An antibody that binds the HPt domain-containing protein from Aliivibrio has to reconcile two kinds of chemistry. The site considered here places hydrophobic methionine, phenylalanine and leucine side chains, mostly on helices, beside acidic residues and glycines that leave the main chain accessible. A binder must cover the nonpolar surface without burying carboxylates or peptide groups that have no hydrogen-bonding partner.

The target sequence is: MINIEMLDDMFGGDKEITQQLFELYLEENATTGDIILTQYESNDLSALFHTSHTLSGALGNLCEMDILPKIKEIEAAAKTENTPNKETIDTVIEGLNKIKEQMRNHLSS

The starting antibody Fv is: VH: QLQLQESGPGLVKPSETLTLTCTVSGGSSSIGLSLYVWIRQPPGKGLEWIGHILPSGITYYNPSLKSRVTVSVDTSKNQFSLKLNSVAATDTALYYCARVWYNPRGQKSQIWGQGTLVTVSS VL: QSALTQPASVSGSPGQSITISCTGTSSNVKRLDYVSWYQQHPGKAPELMIYKVSKRPSGVSDRFSGSKSGNTASLTISGLQAEDEADYYCSSYTGNAVRVFGGGTKLTVL

Predicted starting complex, target first:
Amino acid sequence: MINIEMLDDMFGGDKEITQQLFELYLEENATTGDIILTQYESNDLSALFHTSHTLSGALGNLCEMDILPKIKEIEAAAKTENTPNKETIDTVIEGLNKIKEQMRNHLSS
Amino acid sequence: QLQLQESGPGLVKPSETLTLTCTVSGGSSSIGLSLYVWIRQPPGKGLEWIGHILPSGITYYNPSLKSRVTVSVDTSKNQFSLKLNSVAATDTALYYCARVWYNPRGQKSQIWGQGTLVTVSS
Amino acid sequence: QSALTQPASVSGSPGQSITISCTGTSSNVKRLDYVSWYQQHPGKAPELMIYKVSKRPSGVSDRFSGSKSGNTASLTISGLQAEDEADYYCSSYTGNAVRVFGGGTKLTVL
């Protein structure tokens, strides 16, 4: 989940900045969970590494601290050409869906 | 232990460009969020926030300086930089770099460099 | 002139409590919900003492506390000590994720 309190401290509660950051993230990452699942199922570890690496950076900059360790587990496994645990993949995909919903709810409020 | 060090010229002529670099050394790969900040302090005066940058390259600038200032980051070198164009005597100040850090629990900390004096003079 | 107004100086005796005020004076300062306080000893870099009105970073003594009421934030130092003699700055947002500092307050310990 995105830590909204932390973002507010960083940006002085400026809702326009937060909205722009969420819109940019969703533009780039609304389907990233599906992409990760496809890469995992096809055992495309090179693509899975790059996807998880980019995602880790994007969520880190948005004060996401809950699933980020699991994304880094996927990244680390893929970097050494090992298949990540399915449970870790499922946890990340579920977390990304919750983050997407959190952002969409924030944007519509 | 995390340390920040400013580097650059101590003397710059009017109308030229001031370039400062902050090198970040030490520290760990702990999960958290960092902002990298430039602040200045004219001799005998108060503090002025110049601008800051996220590691992703997103920047925010003091409106009074925005037309002249650029902040950039080079994550491969653990460095971030300040460029201030068209300097004047009023840009004479002690320049600090700083790192603002938030841990996963939302606790905030800051580490500042020692500062570097920049004098704008003919 | 700063958008945040602080007294130029305050003084106190060892063991006493003192309070430094920080008042928004410009329409560009929205709310002091994100006020921070900095301590600066002569010749040293500033150190963050309080953020988000009343939160202390790790390692900052609980003798330092912060509060706000309306458009005025306050830093309170209890059990005043000689090493508390320094310049103190408040900081808050002006919009566009940019901070502004108050003019600073020199604390003298008598």

Every structure and outcome below reflects how a predictive model sees the interface, and none is a laboratory measurement. Heavy- and light-chain residues carry the prefixes H: and L:, unprefixed residues belong to the target, and numbering is sequential along each chain. Each design is made from, and compared with, the parent sequence, meaning the best one so far.

The first design combines H:Asn103Gln with L:Tyr93Gln. H:Asn103 only grazes Met6, whereas L:Tyr93, in CDR-L3, hydrogen-bonds to the backbone of Asp9 and Met10 and lies against Met10, Phe11 and Gly12. The prediction is greatly reduced binding, and the pair is discarded. No reliable pose emerges. Loss of the well-connected ring is the likelier cause, although the two mutations are not separated.

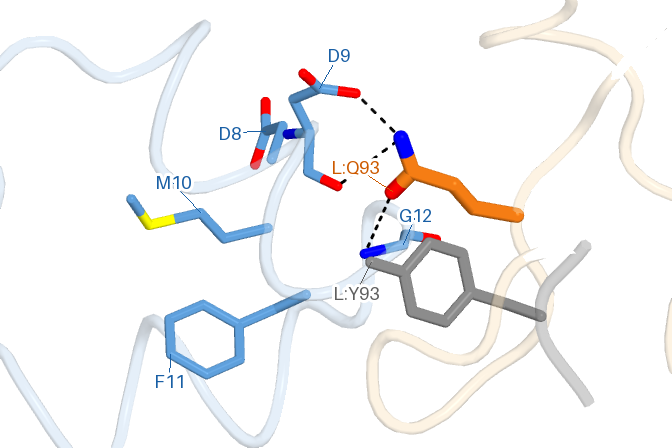
L:Tyr93Gln beside target residues Asp8 to Gly12, with the old side chain gray, the new one orange and the target blue. The close-ups each come from a single predicted structure, whose polar contacts are dashed; the text goes by what most predictions agree on, which may be fewer bonds.

The next design pairs H:Ile31Asn with H:Tyr102Ile. H:Ile31 rests on Pro69, while H:Tyr102, in CDR-H3, covers Met6, Asp9 and Met10 and hydrogen-bonds to Asp9. With these mutations, predicted affinity decreases, so the parent sequence stands. The complex cannot be modelled with confidence, but isoleucine has no hydroxyl to offer Asp9 and asparagine is a poorer hydrophobic partner for proline, so either might contribute.

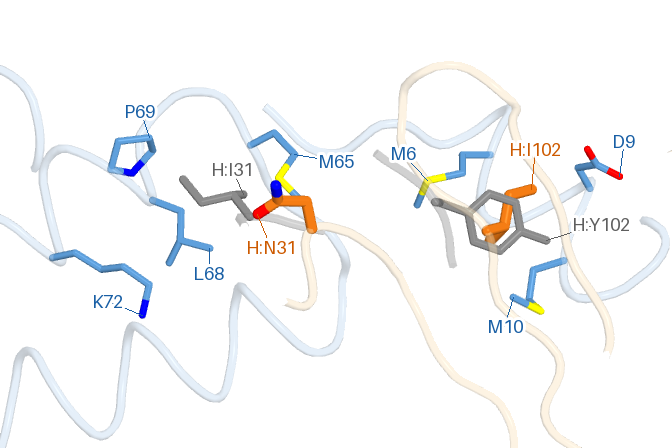
H:Tyr102Ile and H:Ile31Asn, with target residues including Met6, Asp9, Met10 and Pro69.

H:Leu35Lys and L:Tyr93Arg replace two residues that both touch Met10. When they are applied, modelled binding weakens sharply, and neither is kept. The binder's placement is uncertain. Although the site carries several acids, these positions face a methionine, where burying positive charge is plausibly costly.

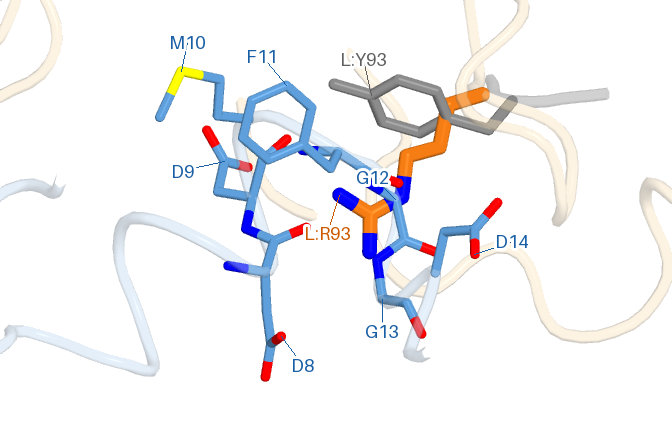
L:Tyr93Arg, superimposed on the parent pose, beside target residues Asp8 to Asp14.

Within CDR-H1, H:Ile31Leu and H:Leu35Thr alter the side chains that meet Pro69 and Met10, respectively. The combination is a predicted loss for binding and is set aside. There is no trustworthy pose to inspect, though the shorter, more polar threonine may cover Met10 less well.

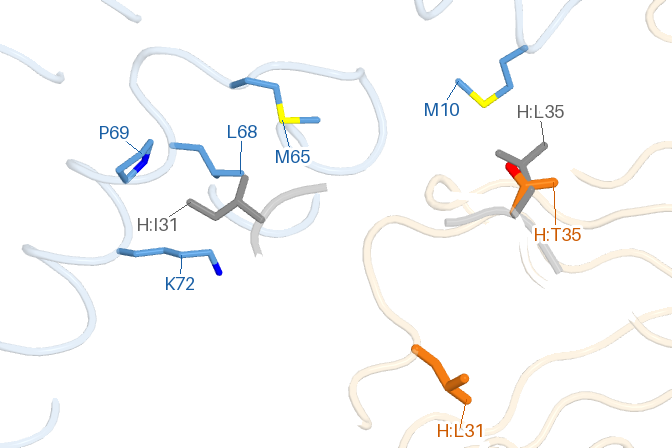
H:Ile31Leu and H:Leu35Thr, superimposed on the parent pose, with target Met10, Met65, Leu68 and Pro69.

In the same loop, H:Ile31Gly removes the side chain on Pro69, and H:Gly32Tyr puts a ring where glycine scarcely reaches Met65. The prediction is enhanced binding, and this design becomes the parent sequence. H:Gly31 has no consistent contact, but H:Tyr32 lies against Gly60 and Leu68, and H:Leu33 gains a hydrogen bond from its own backbone to that of Gly60, while H:Pro104 leaves Met65. The new ring and a more pliable loop may together seat CDR-H1 better; their shares cannot be assigned.

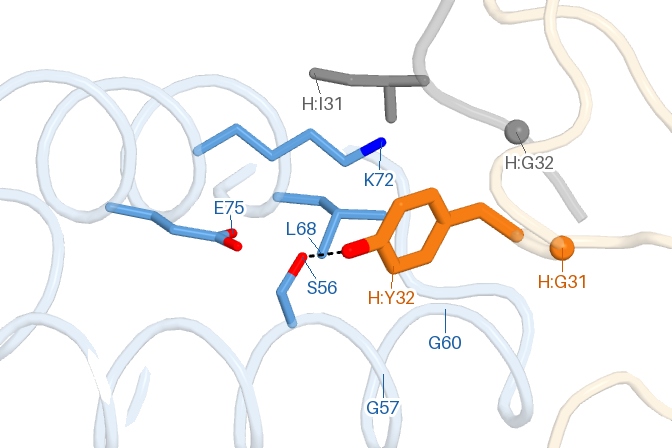
H:Gly32Tyr and H:Ile31Gly, with the earlier binder superimposed on the new pose, near target Gly57, Gly60 and Leu68.

H:Leu33Tyr is then combined with H:Tyr60Ala. Besides its bond to Gly60, H:Leu33 touches Cys63, and H:Tyr60, in CDR-H2, meets Phe11 and Ile17. Affinity is expected to decrease, and both mutations are dropped. H:Tyr33 retains the leucine's contacts and adds Asn61, whereas H:Ala60 loses steady contact with the target. Either the lost packing or the added bulk in CDR-H1 could be responsible.

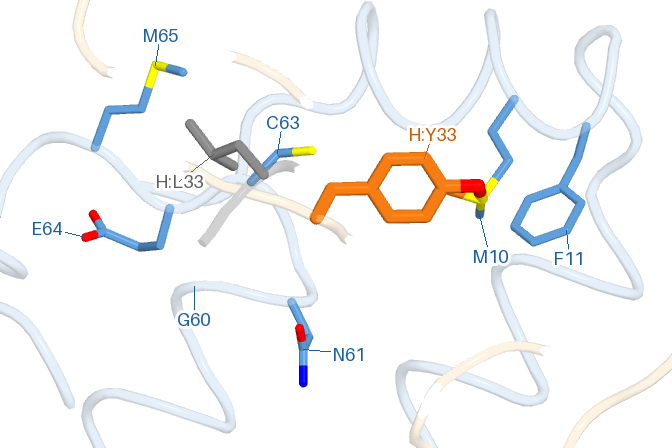
H:Leu33Tyr among target residues including Met10, Gly60, Asn61 and Cys63.

H:Leu33Gly, made alone, deletes the side chain that touches Cys63. When it is applied, predicted binding strengthens greatly, and the mutation joins the parent sequence. H:Gly33 keeps only the main-chain hydrogen bond to Gly60, so the contacts do not explain the gain. Glycine's conformational freedom may let the loop form that bond with less strain.

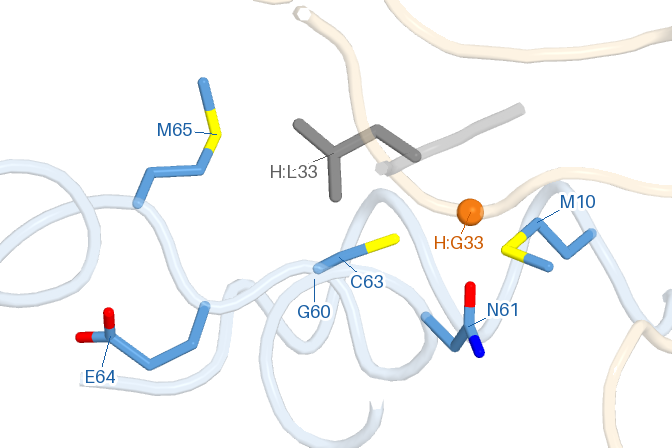
H:Leu33Gly, with target Met10, Gly60, Asn61 and Cys63 to Met65.

H:Gly33Thr changes this Gly60-bonded residue, and the accompanying L:Tyr93Thr removes the ring lying along Met10, Phe11 and Gly12. The pair is a large computed loss for binding and is rejected. H:Thr33 keeps the bond, adds others to the backbone of Gly60 and Cys63, and touches Met10, Asn61 and Cys63, but H:Tyr32 loses Cys63 and Glu64. L:Thr93 retains only Gly12. The added contacts apparently fail to repay what is lost at the two tyrosine positions.

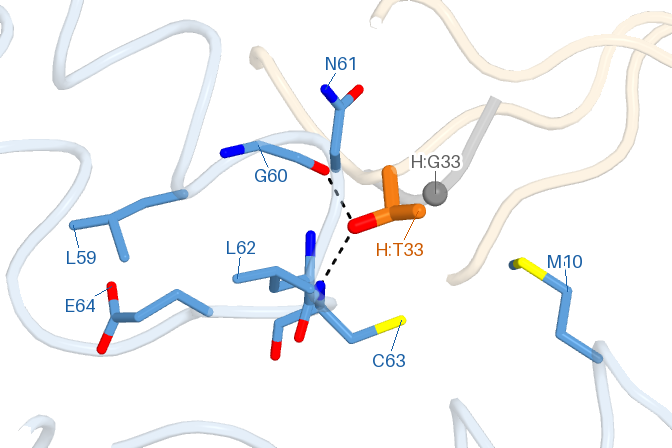
H:Gly33Thr, with target Met10 and Leu59 to Glu64.

Another design joins H:Leu54Ala to H:Tyr102Phe. In the parent sequence, H:Leu54 of CDR-H2 rests on Phe11, and H:Tyr102 hydrogen-bonds to Asp9 and the Met6 backbone. The prediction is much reduced binding, leaving the parent sequence unchanged. H:Ala54 has no stable partner, and H:Phe102 still covers Met6, Asp9 and Met10 but makes neither hydrogen bond. This design alone cannot show which loss matters.

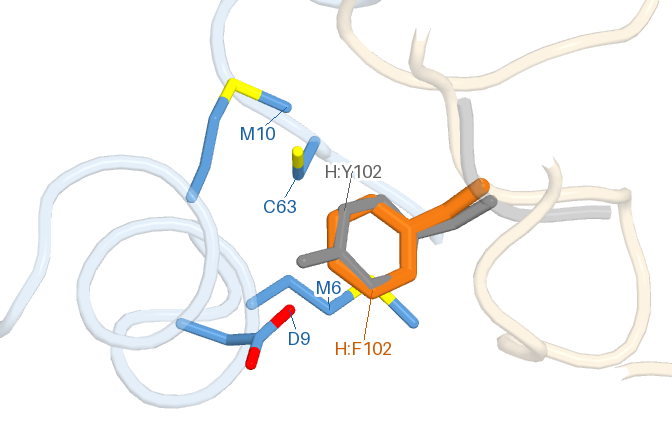
H:Tyr102Phe in the double mutant, with target Met6, Asp9, Met10 and Cys63.

H:Leu54Ala by itself shortens the side chain on Phe11 and leaves CDR-H3 unmutated. Predicted affinity falls steeply, and the mutation is not retained. The binder shifts: H:Ala54 now meets Met10, H:Leu35 and H:Pro55 reach Met6, and the bond between H:Gly33 and Gly60 disappears, along with contacts to Asn61 and Cys63. The leucine therefore seems to help hold the whole interface in register.

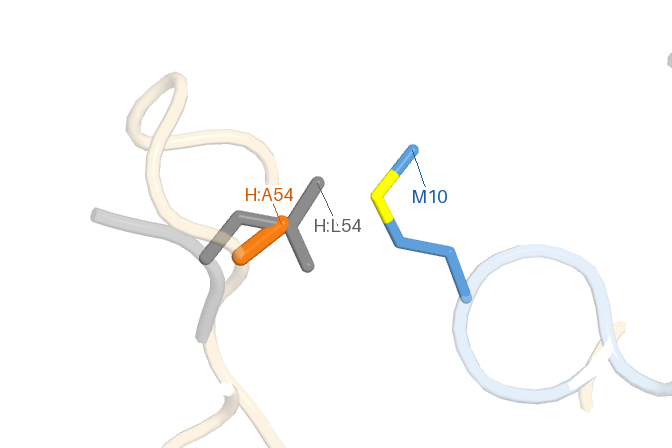
H:Leu54Ala beside target Met10, with the earlier binder superimposed on the new pose.

H:Tyr102Phe by itself removes just the hydroxyl from the residue bonded to Asp9 and Met6. When it is applied, modelled binding weakens severely, so the tyrosine stays. The ring keeps its three neighbours and H:Ile58 gains Leu24, but both hydrogen bonds vanish. These polar interactions appear to supply something that aromatic packing cannot, and each half of the preceding double mutant proves sufficient for a large predicted loss.

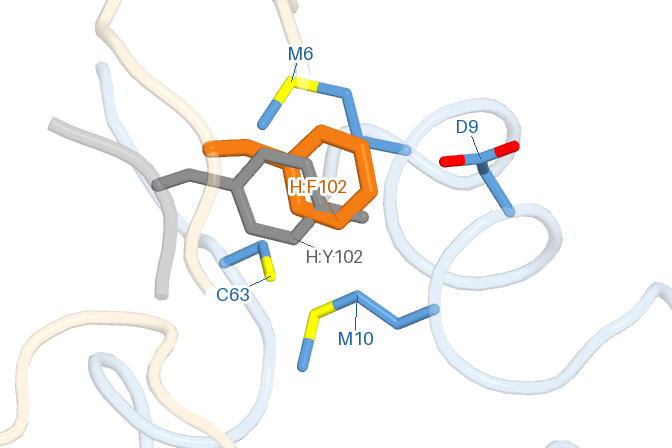
H:Tyr102Phe alone, with target Met6, Asp9, Met10 and Cys63.

H:Gly33Asn adds a small polar side chain to the residue whose backbone pairs with Gly60. It is a large predicted loss for binding and is not carried forward. The pose moves, H:Asn33 touches Met6 instead of bonding to Gly60, and H:Tyr32 loses Cys63, Glu64 and Met65. This single mutation supports the inference that the loop sits best with no side chain here.

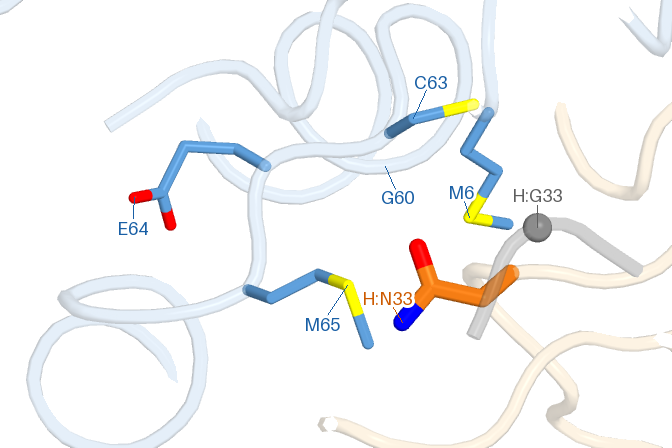
H:Gly33Asn, with the earlier binder superimposed on the new pose, and target Met6, Gly60 and Cys63 to Met65.

H:Leu35Phe enlarges a hydrophobic residue that lies on Met10. The prediction is reduced binding, and leucine is retained. Phenylalanine touches the same methionine and nothing new, so the contacts give no explanation; a rigid, flat ring may simply fit this space less well.

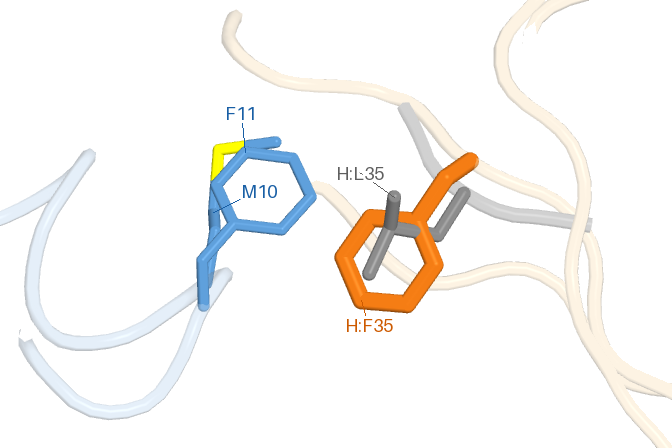
H:Leu35Phe beside target Met10 and Phe11.

H:Tyr60Thr replaces a ring that, in the current parent sequence, rests only on Ile17. Affinity is expected to increase, and the mutation is adopted. H:Thr60 merely brushes Ile17, while nearby H:Ile58 gains contact with Leu21. A smaller residue may let CDR-H2 settle against this helical surface. The earlier alanine came with a second mutation, so it does not test that idea.

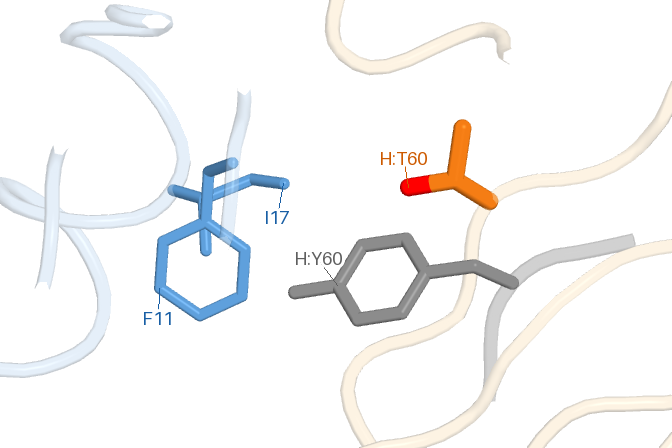
H:Tyr60Thr beside target Phe11 and Ile17.

H:Gly33Phe and L:Tyr93His change, respectively, the partner of Gly60 and the ring that bonds to the Met10 backbone while covering Phe11 and Gly12. When both are applied, predicted binding weakens, and the parent sequence is kept. H:Phe33 preserves the Gly60 bond and reaches Leu7, Met10, Phe11 and Cys63, and L:His93 reproduces the tyrosine's contacts. Despite further new packing elsewhere, H:Tyr32 loses Cys63, H:Pro55 loses Asn61, and H:Tyr102 loses a hydrogen bond to the Met10 backbone. The phenylalanine may displace its neighbours, although a cost from histidine cannot be excluded.

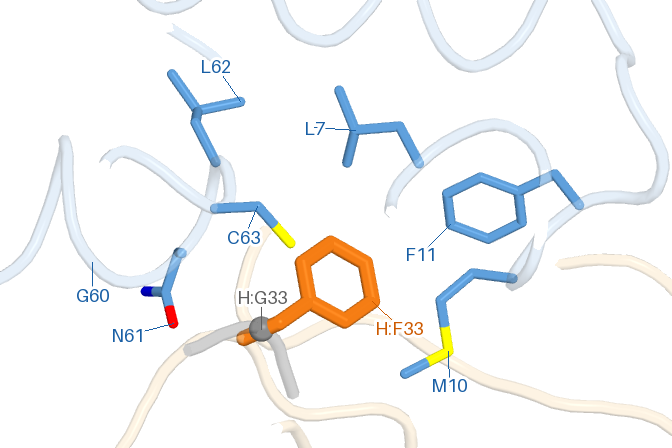
H:Gly33Phe, with target Leu7, Met10, Phe11 and Gly60 to Cys63.

The best design overall thus carries H:Ile31Gly, H:Gly32Tyr, H:Leu33Gly and H:Tyr60Thr, with the light chain unchanged. Its interface is modelled confidently, and its predicted binding is far better than that of the starting antibody.

Its sequence is: VH: QLQLQESGPGLVKPSETLTLTCTVSGGSSSGYGSLYVWIRQPPGKGLEWIGHILPSGITTYNPSLKSRVTVSVDTSKNQFSLKLNSVAATDTALYYCARVWYNPRGQKSQIWGQGTLVTVSS VL: QSALTQPASVSGSPGQSITISCTGTSSNVKRLDYVSWYQQHPGKAPELMIYKVSKRPSGVSDRFSGSKSGNTASLTISGLQAEDEADYYCSSYTGNAVRVFGGGTKLTVL

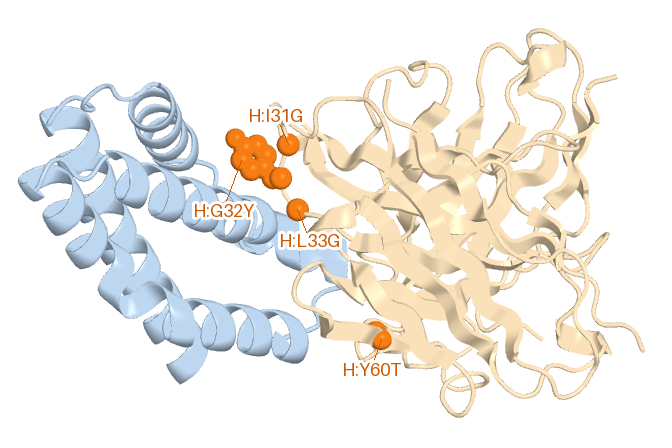
The final complex, with the target pale blue, the binder pale orange and the side chains that differ from the start as orange spheres.

The predictions favor a binder that meets the target's Met6 to Gly12 segment with rings that also form hydrogen bonds. The clearest case is H:Tyr102, which covers Met6 and Met10 and needs its hydroxyl, bonding to their backbone and to Asp9, the salt-bridge partner of H:Lys108. L:Tyr93 plays a similar part at Met10, Phe11 and Gly12, though it is never mutated alone. Leucine is preferred at H:35, against Met10, and at H:54, against Phe11 and Leu21. Across the site, the favored CDR-H1 follows H:Gly31 with H:Tyr32, lying along Cys63 to Met65 and Leu68, and H:Gly33, pairing with the Gly60 backbone. At H:60, threonine serves better than tyrosine, with H:Ile58 covering Gln20 and Leu21.

The predictions disfavor a side chain at H:33, truncation of H:Leu54, a ring at H:35 and, less certainly, charged or small polar replacements facing Met10. On this surface, extra contacts appear to be of little value when they disturb the hydrogen bonds and packing of neighbouring residues.